Biochemist: A loop proline, flanked by aspartate and valine, marks this site on the large ribosomal subunit protein bL25 from Rhodopseudomonas palustris.

The target is: MTSVLELKATARPKSGKGAARAERRAGRVPGVIYGDNQSPLPISVEEKELRLRILAGRFLTTVFDVVLDGKKHRVIPRDYHLDPVRDFPIHVDFLRLGAGATIRVSVPLHLKGLEVAPGVKRGGTFNIVTHTVELEAPAENIPQFIEADVSTLDIGVSLHLSDIALPTGVKSVSRDDVTLVTIVPPSGYNEDKAAAGAAPAAAAAPAAAAKAPAAAAKAPAAAAPAAKKK

The starting 74-residue minibinder is: GFFRRRRARRLLRRYRRYLRRFERELREAPYPFRGDLYFFMLEFYRKLERKLRRGRFTDRDLRILEKAVRMLER

Folding the sequences together gives this model.
Amino acid sequence: MTSVLELKATARPKSGKGAARAERRAGRVPGVIYGDNQSPLPISVEEKELRLRILAGRFLTTVFDVVLDGKKHRVIPRDYHLDPVRDFPIHVDFLRLGAGATIRVSVPLHLKGLEVAPGVKRGGTFNIVTHTVELEAPAENIPQFIEADVSTLDIGVSLHLSDIALPTGVKSVSRDDVTLVTIVPPSGYNEDKAAAGAAPAAAAAPAAAAKAPAAAAKAPAAAAPAAKKK
Amino acid sequence: GFFRRRRARRLLRRYRRYLRRFERELREAPYPFRGDLYFFMLEFYRKLERKLRRGRFTDRDLRILEKAVRMLER
């Protein structure tokens, strides 16, 4: 759990198109470490190692220790550029992480309790509204994922970001209470024809407009295109 | 063909606009060491622009240029 990945780097004594091209020909990628009120530090990173980290996913939310001349620089990648022909990295930017710094990250959502959710047992299906959540986290404690416990959700109930305990120091970037997951009724509502009296009046959720100006965020329906339900 | 060249010119103009913006950013608030990226992009542009002028622009070049523009506009 405490593994910060290392990237080996070498100092770049020269810049310019000729020098950068020579580094790339040697299998290294030019880059820079900047921020934390320190001078930009030009570096080269081994291309194969960098490419593997980019392909592993979540590169832009992963903290690295860049090792240069025996010293470690705690950084987060902020941008990288690929060669459109070969898809090899041609430049990478790293931001130094200072003490007490907070950064905005998009953190994936992991669901817990899927198999026991009452809504699923009744034939509903999960509708995952948001697969990642944008959070503001301290640099020293960036969550790799946020767990959302859906074990109590029933059909027509939604889980919101405010319902989830965030790790210490982590805050939502959005001011609105983000809807994460809802359970939608099964298609083919026809099994309820004989049980019309069992159709709940509260099932009425119209309407949708979850992405529309989000003004509909108070709609109990989350509200989806449900006009037929009345 | 005819539509390939028209599309290629349109994409090259979009790429060139990005290059001009990037050049201004380097001049106005230069971050040393990103000039290497600018020179790479400029060489890429000039190579494709020359191929189009000389009638040697292929369907593969078009796909590469489309990809490059998507990468800039993401």

Structural biologist: The structures are modelled, so every binding effect is a prediction, not a measurement. Replacements are always in the binder, and the partners they touch are the target's.

Biochemist: Binder Phe33 touches target Ser15, Pro40 and Pro42, with a backbone hydrogen bond to His91. With Phe33 to Gln, does the binder hold on differently?

Structural biologist: Not really; the prediction is similar, so the start remains the running best. The pose shifts, and glutamine keeps only Pro42, suggesting the ring is dispensable.

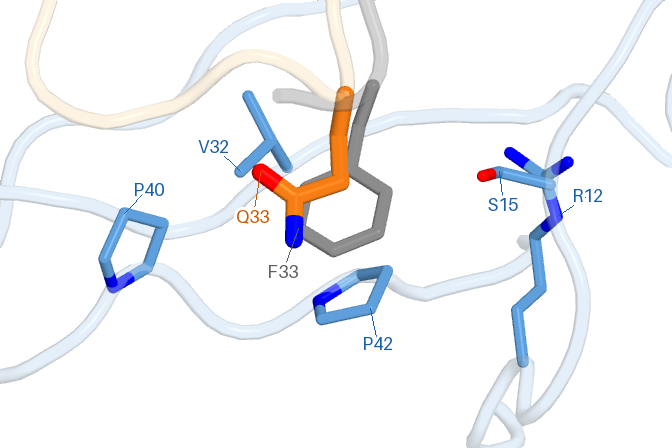
Phe33 to Gln, old side chain gray and new orange, with target Ser15, Pro40 and Pro42 in blue. These views use one predicted model apiece and draw its polar contacts as dashes; the text follows the consensus of the predictions, so the two can differ.

Biochemist: What happens when those contacts give way to Phe33 to Asp?

Structural biologist: Predicted binding improves, making this the running best. In a shifted pose, aspartate forms a salt bridge with Arg12 and hydrogen-bonds to Gly16's backbone. Its charge probably supplies what glutamine lacks.

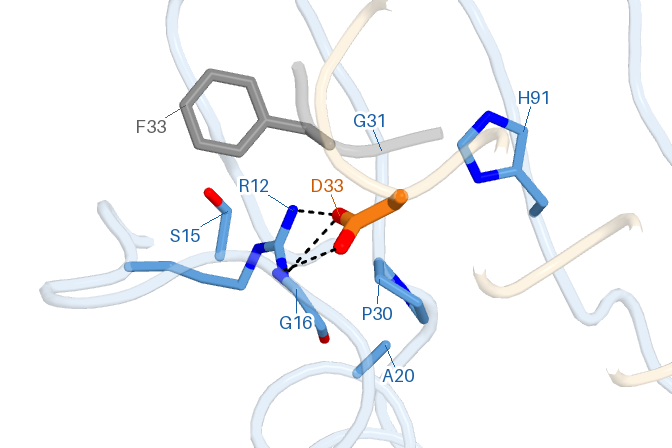
Phe33 to Asp, with target Arg12, Gly16 and His91.

Biochemist: Binder Tyr31 touches target Tyr34, Phe39 touches Lys17, and Met41 has no steady partner. Your estimate for Tyr31 to Asn, Phe39 to Glu and Met41 to Tyr together?

Structural biologist: Binding weakens, by this estimate. Asn31 lacks a partner, Glu39 pairs with Lys17, and Tyr41 hydrogen-bonds to His81. Binder Arg34 loses its Asp93 salt bridge, a possible cost I cannot pin on one replacement.

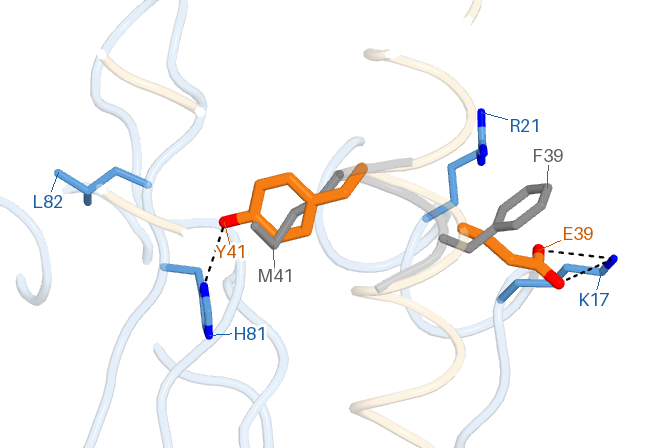
Phe39 to Glu and Met41 to Tyr, with target Lys17 and His81.

Biochemist: Any benefit from Phe39 to Glu alone, removing the ring beside Lys17?

Structural biologist: No predicted benefit, no harm, so it isn't kept. Glutamate touches Lys17 without a salt bridge, apparently an even trade.

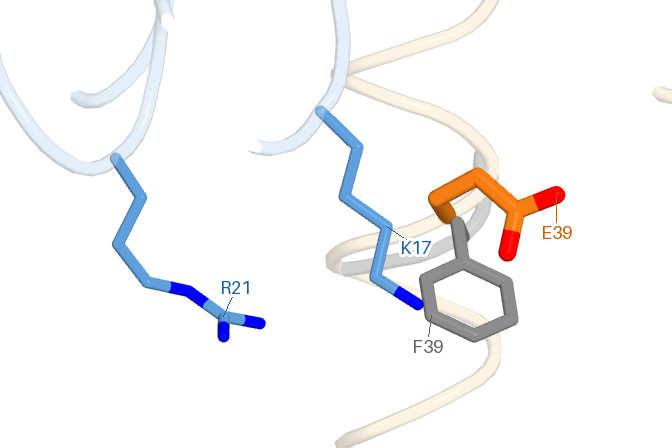
Phe39 to Glu, with target Lys17 and Arg21.

Biochemist: Phe44 rests on that loop proline, Pro84. Does Phe44 to Arg change the hold?

Structural biologist: Yes, the modelled hold loosens. Arginine pairs with Asp83, but both it and binder Met71 leave Pro84. The charge pair probably cannot repay the lost nonpolar cover.

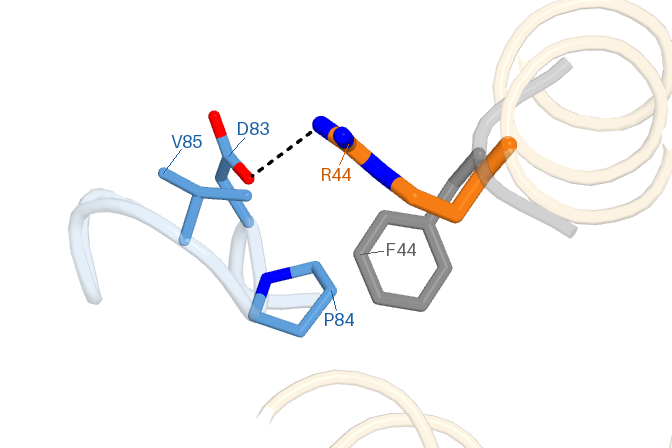
Phe44 to Arg, with target Asp83 and Pro84.

Biochemist: Arg74 pairs with Asp79, lies against Tyr80 and hydrogen-bonds to its backbone. What happens with Arg74 to Trp?

Structural biologist: Binding is expected to deteriorate. Tryptophan only grazes Tyr80, and losing arginine's polar bonds is the likely cause.

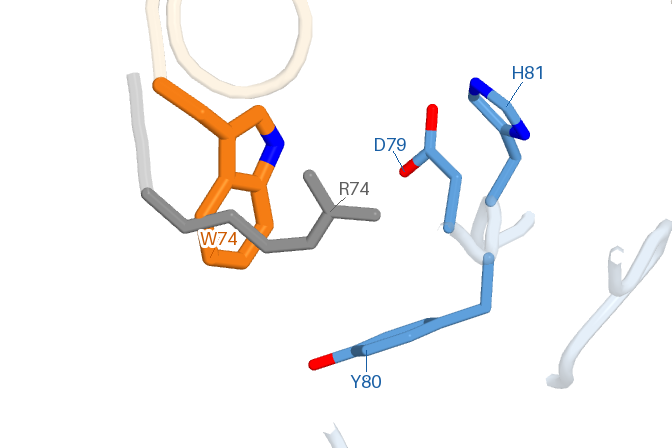
Arg74 to Trp, with target Asp79 and Tyr80.

Biochemist: Phe40 sits against Asp83 and Ile90. Does Phe40 to Thr strengthen, weaken or preserve binding?

Structural biologist: It weakens greatly, by this estimate. No reliable pose emerges, but threonine is plausibly too small to cover Ile90.

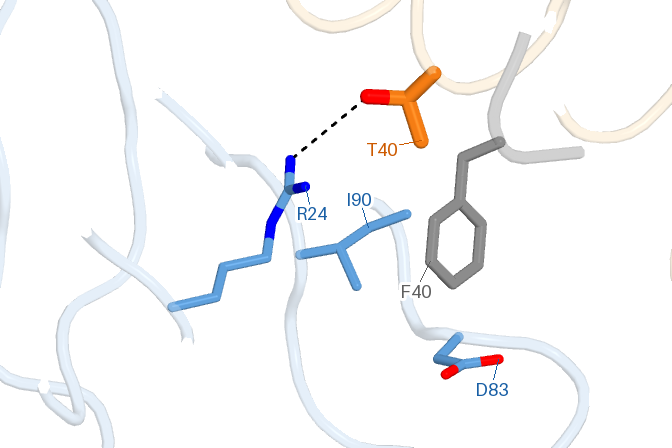
Phe40 to Thr, with target Asp83 and Ile90.

Biochemist: Arg34 forms a salt bridge with Asp93. Any benefit from Arg34 to Ser?

Structural biologist: Neither benefit nor harm is predicted, and arginine stays. Serine finds no lasting partner, so that bridge seems expendable in this pose.

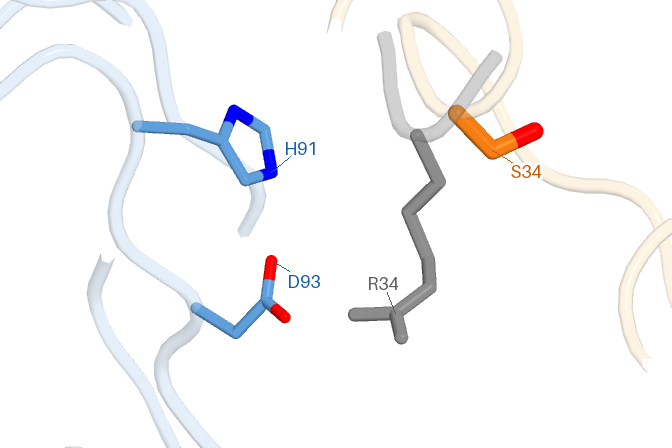
Arg34 to Ser, with target His91 and Asp93.

Biochemist: Leu37 touches His81, Ile90 and His91, Tyr31 meets target Tyr34, and Met41 remains unengaged. Do Tyr31 to Asn, Leu37 to Ala and Met41 to Tyr alter the hold?

Structural biologist: Yes, it holds better in the model, and all three enter the running best. The pose shifts: Asn31 hydrogen-bonds to Asp93, Ala37 retains His81 and Ile90, and Tyr41 meets His81 and Pro84 while hydrogen-bonding to Leu82's backbone. Alanine may make room for tyrosine one helical turn away, though this trial cannot apportion credit.

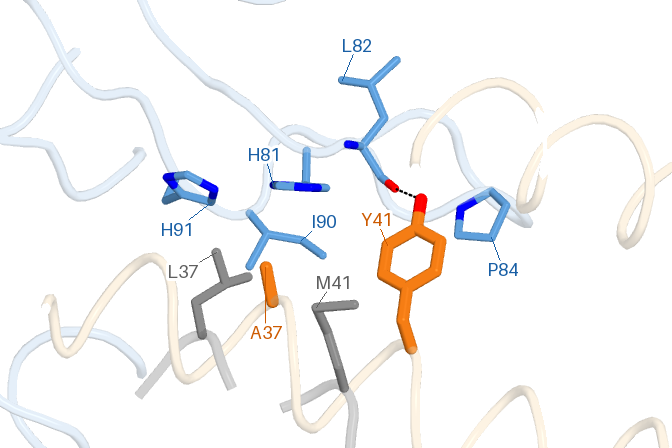
Leu37 to Ala and Met41 to Tyr, with target His81, Leu82, Pro84 and Ile90.

Biochemist: Now Phe22 touches His81, Phe44 covers Pro84 and Val85, and Ala68 meets Pro84. What happens with Phe22 to Trp, Phe44 to Glu and Ala68 to Ile?

Structural biologist: Computed binding deteriorates. Trp22 keeps His81, and Glu44 and Ile68 touch Pro84, but binder Phe40 loses Asp83 and Pro84. Added bulk or charge may disturb the packing.

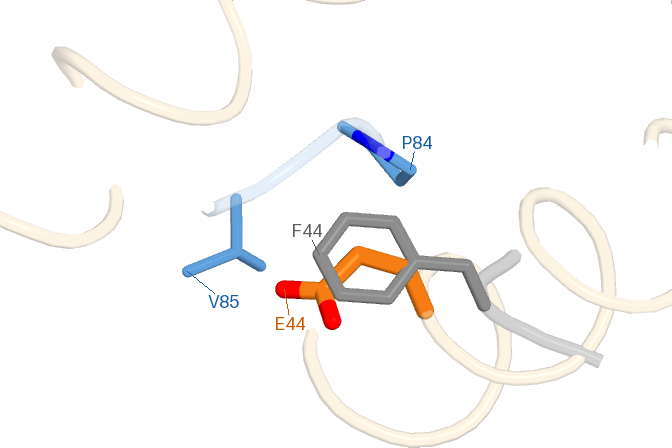
Phe44 to Glu, with target Pro84 and Val85.

Biochemist: Arg34 now pairs with Asp79 and lies against His91 and Asp93. Your estimate for Arg34 to Tyr?

Structural biologist: Much weaker predicted binding, with no trustworthy pose. Since serine is tolerated earlier, perhaps the ring fits badly or arginine matters more after the shift.

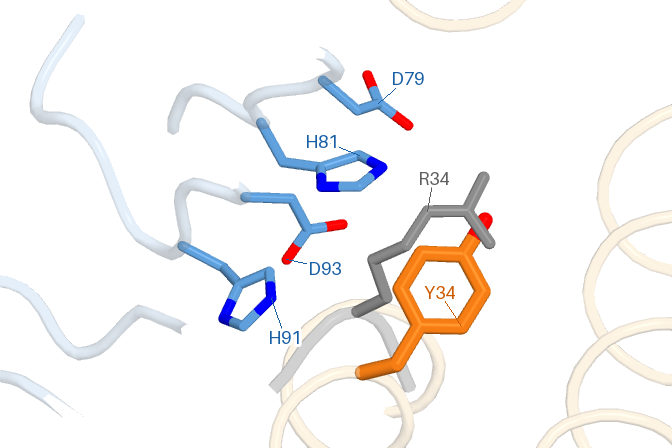
Arg34 to Tyr, with target Asp79, His91 and Asp93.

Biochemist: Phe40 contacts Asp83, Pro84 and Ile90. Any benefit from Phe40 to Tyr?

Structural biologist: None; it's a large predicted liability. Tyrosine keeps Ile90, reaches Arg24 and hydrogen-bonds to Asp83, but leaves Pro84. Accommodating the hydroxyl may displace the ring.

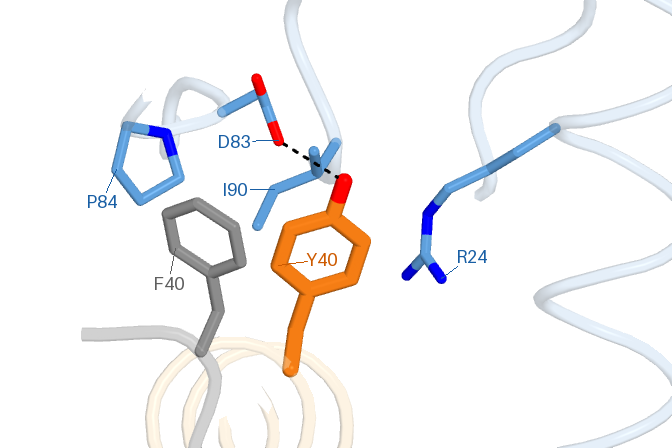
Phe40 to Tyr, with target Arg24, Asp83, Pro84 and Ile90.

Biochemist: Asp33 pairs with Arg12 and touches Pro30 and His91. Does Asp33 to His change the hold?

Structural biologist: Yes, the modelled hold is far poorer. Histidine moves to Val32, Pro40 and Pro42, with a backbone hydrogen bond to His91. Giving up its Arg12 pairing probably hurts.

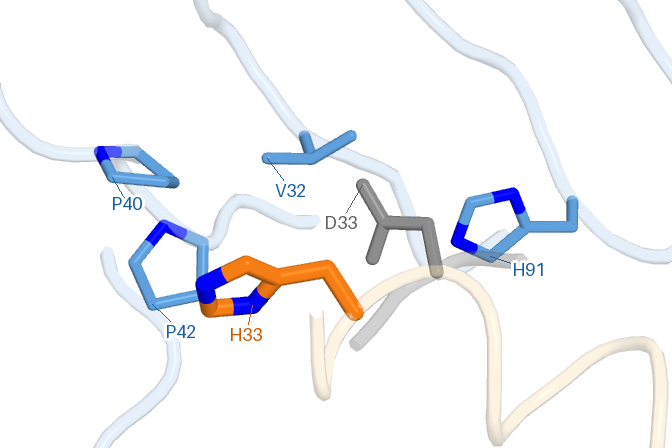
Asp33 to His, the old binder overlaid on the new pose, with target Val32, Pro40, Pro42 and His91.

Biochemist: Ile64, in the third helix, leans on Pro84 and Val85. What happens with Ile64 to Ser?

Structural biologist: Predicted binding stays level, and isoleucine remains. Serine only brushes those residues, suggesting this packing contributes little.

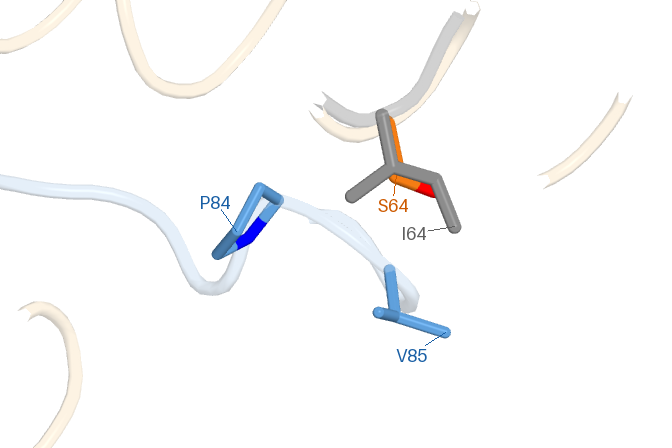
Ile64 to Ser, with target Pro84 and Val85.

Biochemist: Phe44 and Ile64 share that patch, while Arg60 skims Val85. Your estimate for Phe44 to Ala, Arg60 to Glu and Ile64 to Leu?

Structural biologist: Binding is preserved, by this estimate, and the running best stands. Ala44 grazes Pro84, Glu60 has no steady partner, and Leu64 covers Pro84 and Val85. Binder Phe40 gains target Phe88, possibly compensating.

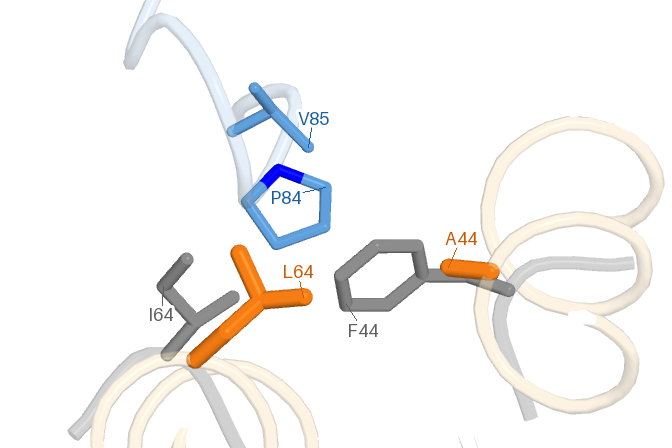
Ile64 to Leu and Phe44 to Ala, with target Pro84 and Val85.

Biochemist: Met71 lies along Tyr80, His81 and Leu82. Any benefit from Met71 to Val?

Structural biologist: None; the computed penalty is large, and the pose is uncertain. Short, branched valine probably cannot reach along that strand, and it suits helices less well.

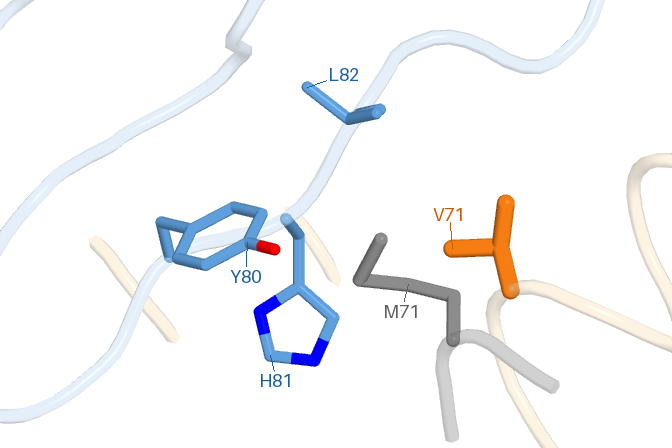
Met71 to Val, with target Tyr80, His81 and Leu82.

Biochemist: Back to Asp33, against Arg12, Pro30 and His91. Does Asp33 to Glu affect the hold?

Structural biologist: Yes, the predicted hold drops sharply. Glutamate keeps the Arg12 bridge and Pro30 but trades His91 for Gly31, while binder Ala37 loses Ile90. Length apparently matters alongside charge.

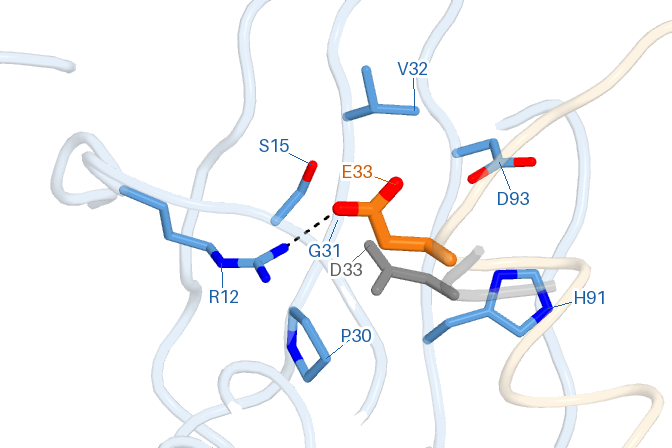
Asp33 to Glu, with target Arg12, Pro30, Gly31 and His91.

Biochemist: Phe22, in the first helix, touches His81. What happens with Phe22 to Trp alone?

Structural biologist: Modelled binding deteriorates. Tryptophan still meets His81, but binder Asp33 loses Pro30 and His91, and binder Asp36 loses its packing against Arg24. The larger ring may nudge the second helix.

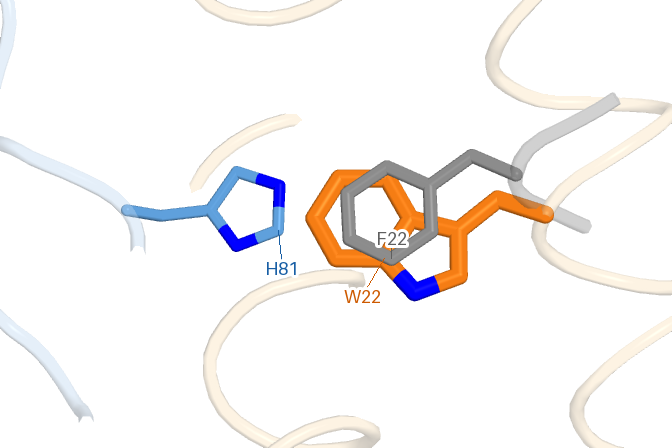
Phe22 to Trp, with target His81.

Biochemist: Phe39 now has no steady partner. Does Phe39 to Glu strengthen, weaken or preserve binding here?

Structural biologist: It strengthens binding, by this estimate, and joins the running best. Glutamate forms a salt bridge with Lys17 while other contacts hold. Its earlier trials both lose contacts elsewhere, so the benefit seems to depend on the surrounding pose.

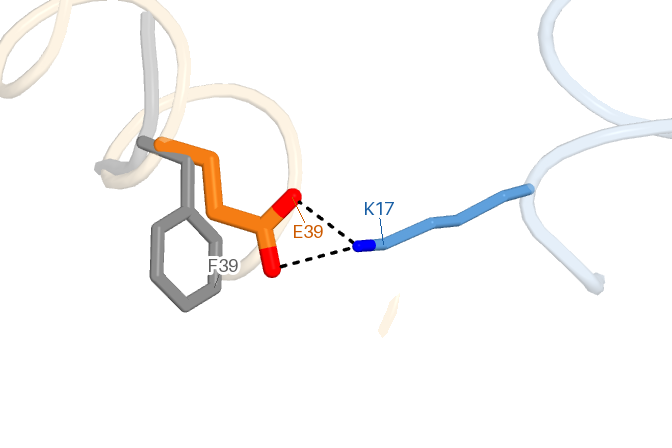
Phe39 to Glu, with target Lys17.

Biochemist: Which design is best overall?

Structural biologist: The one carrying Tyr31 to Asn, Phe33 to Asp, Leu37 to Ala, Phe39 to Glu and Met41 to Tyr: GFFRRRRARRLLRRYRRYLRRFERELREAPNPDRGDAYEFYLEFYRKLERKLRRGRFTDRDLRILEKAVRMLER

Its predicted binding is far better than the start's, with moderate confidence in the interface.

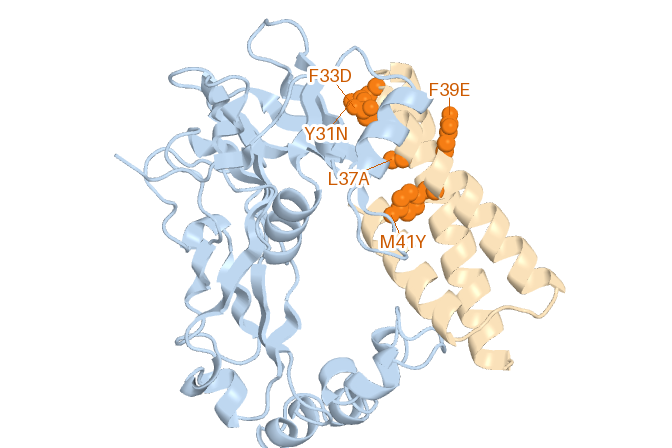
The final complex, target pale blue and binder pale orange, with side chains that differ from the start as orange spheres.

Biochemist: So what does this target want?

Structural biologist: The predictions favor binder acids facing target bases: specifically aspartate at 33 for Arg12 and, in the final pose, glutamate at 39 for Lys17. They favor nonpolar packing from Phe40 over Pro84 and Ile90, and from Met71 along Tyr80 to Leu82, with Arg74 and probably Arg34 answering Asp79. Binder Asn31, Ala37 and Tyr41 are favored as a set, while position 64 is tolerant.

On the binder, they argue against tryptophan at 22 or 74, tyrosine at 34, arginine at 44, and shrinking 40 or 71. Even conservative replacements, glutamate for Asp33 or tyrosine for Phe40, carry large predicted costs.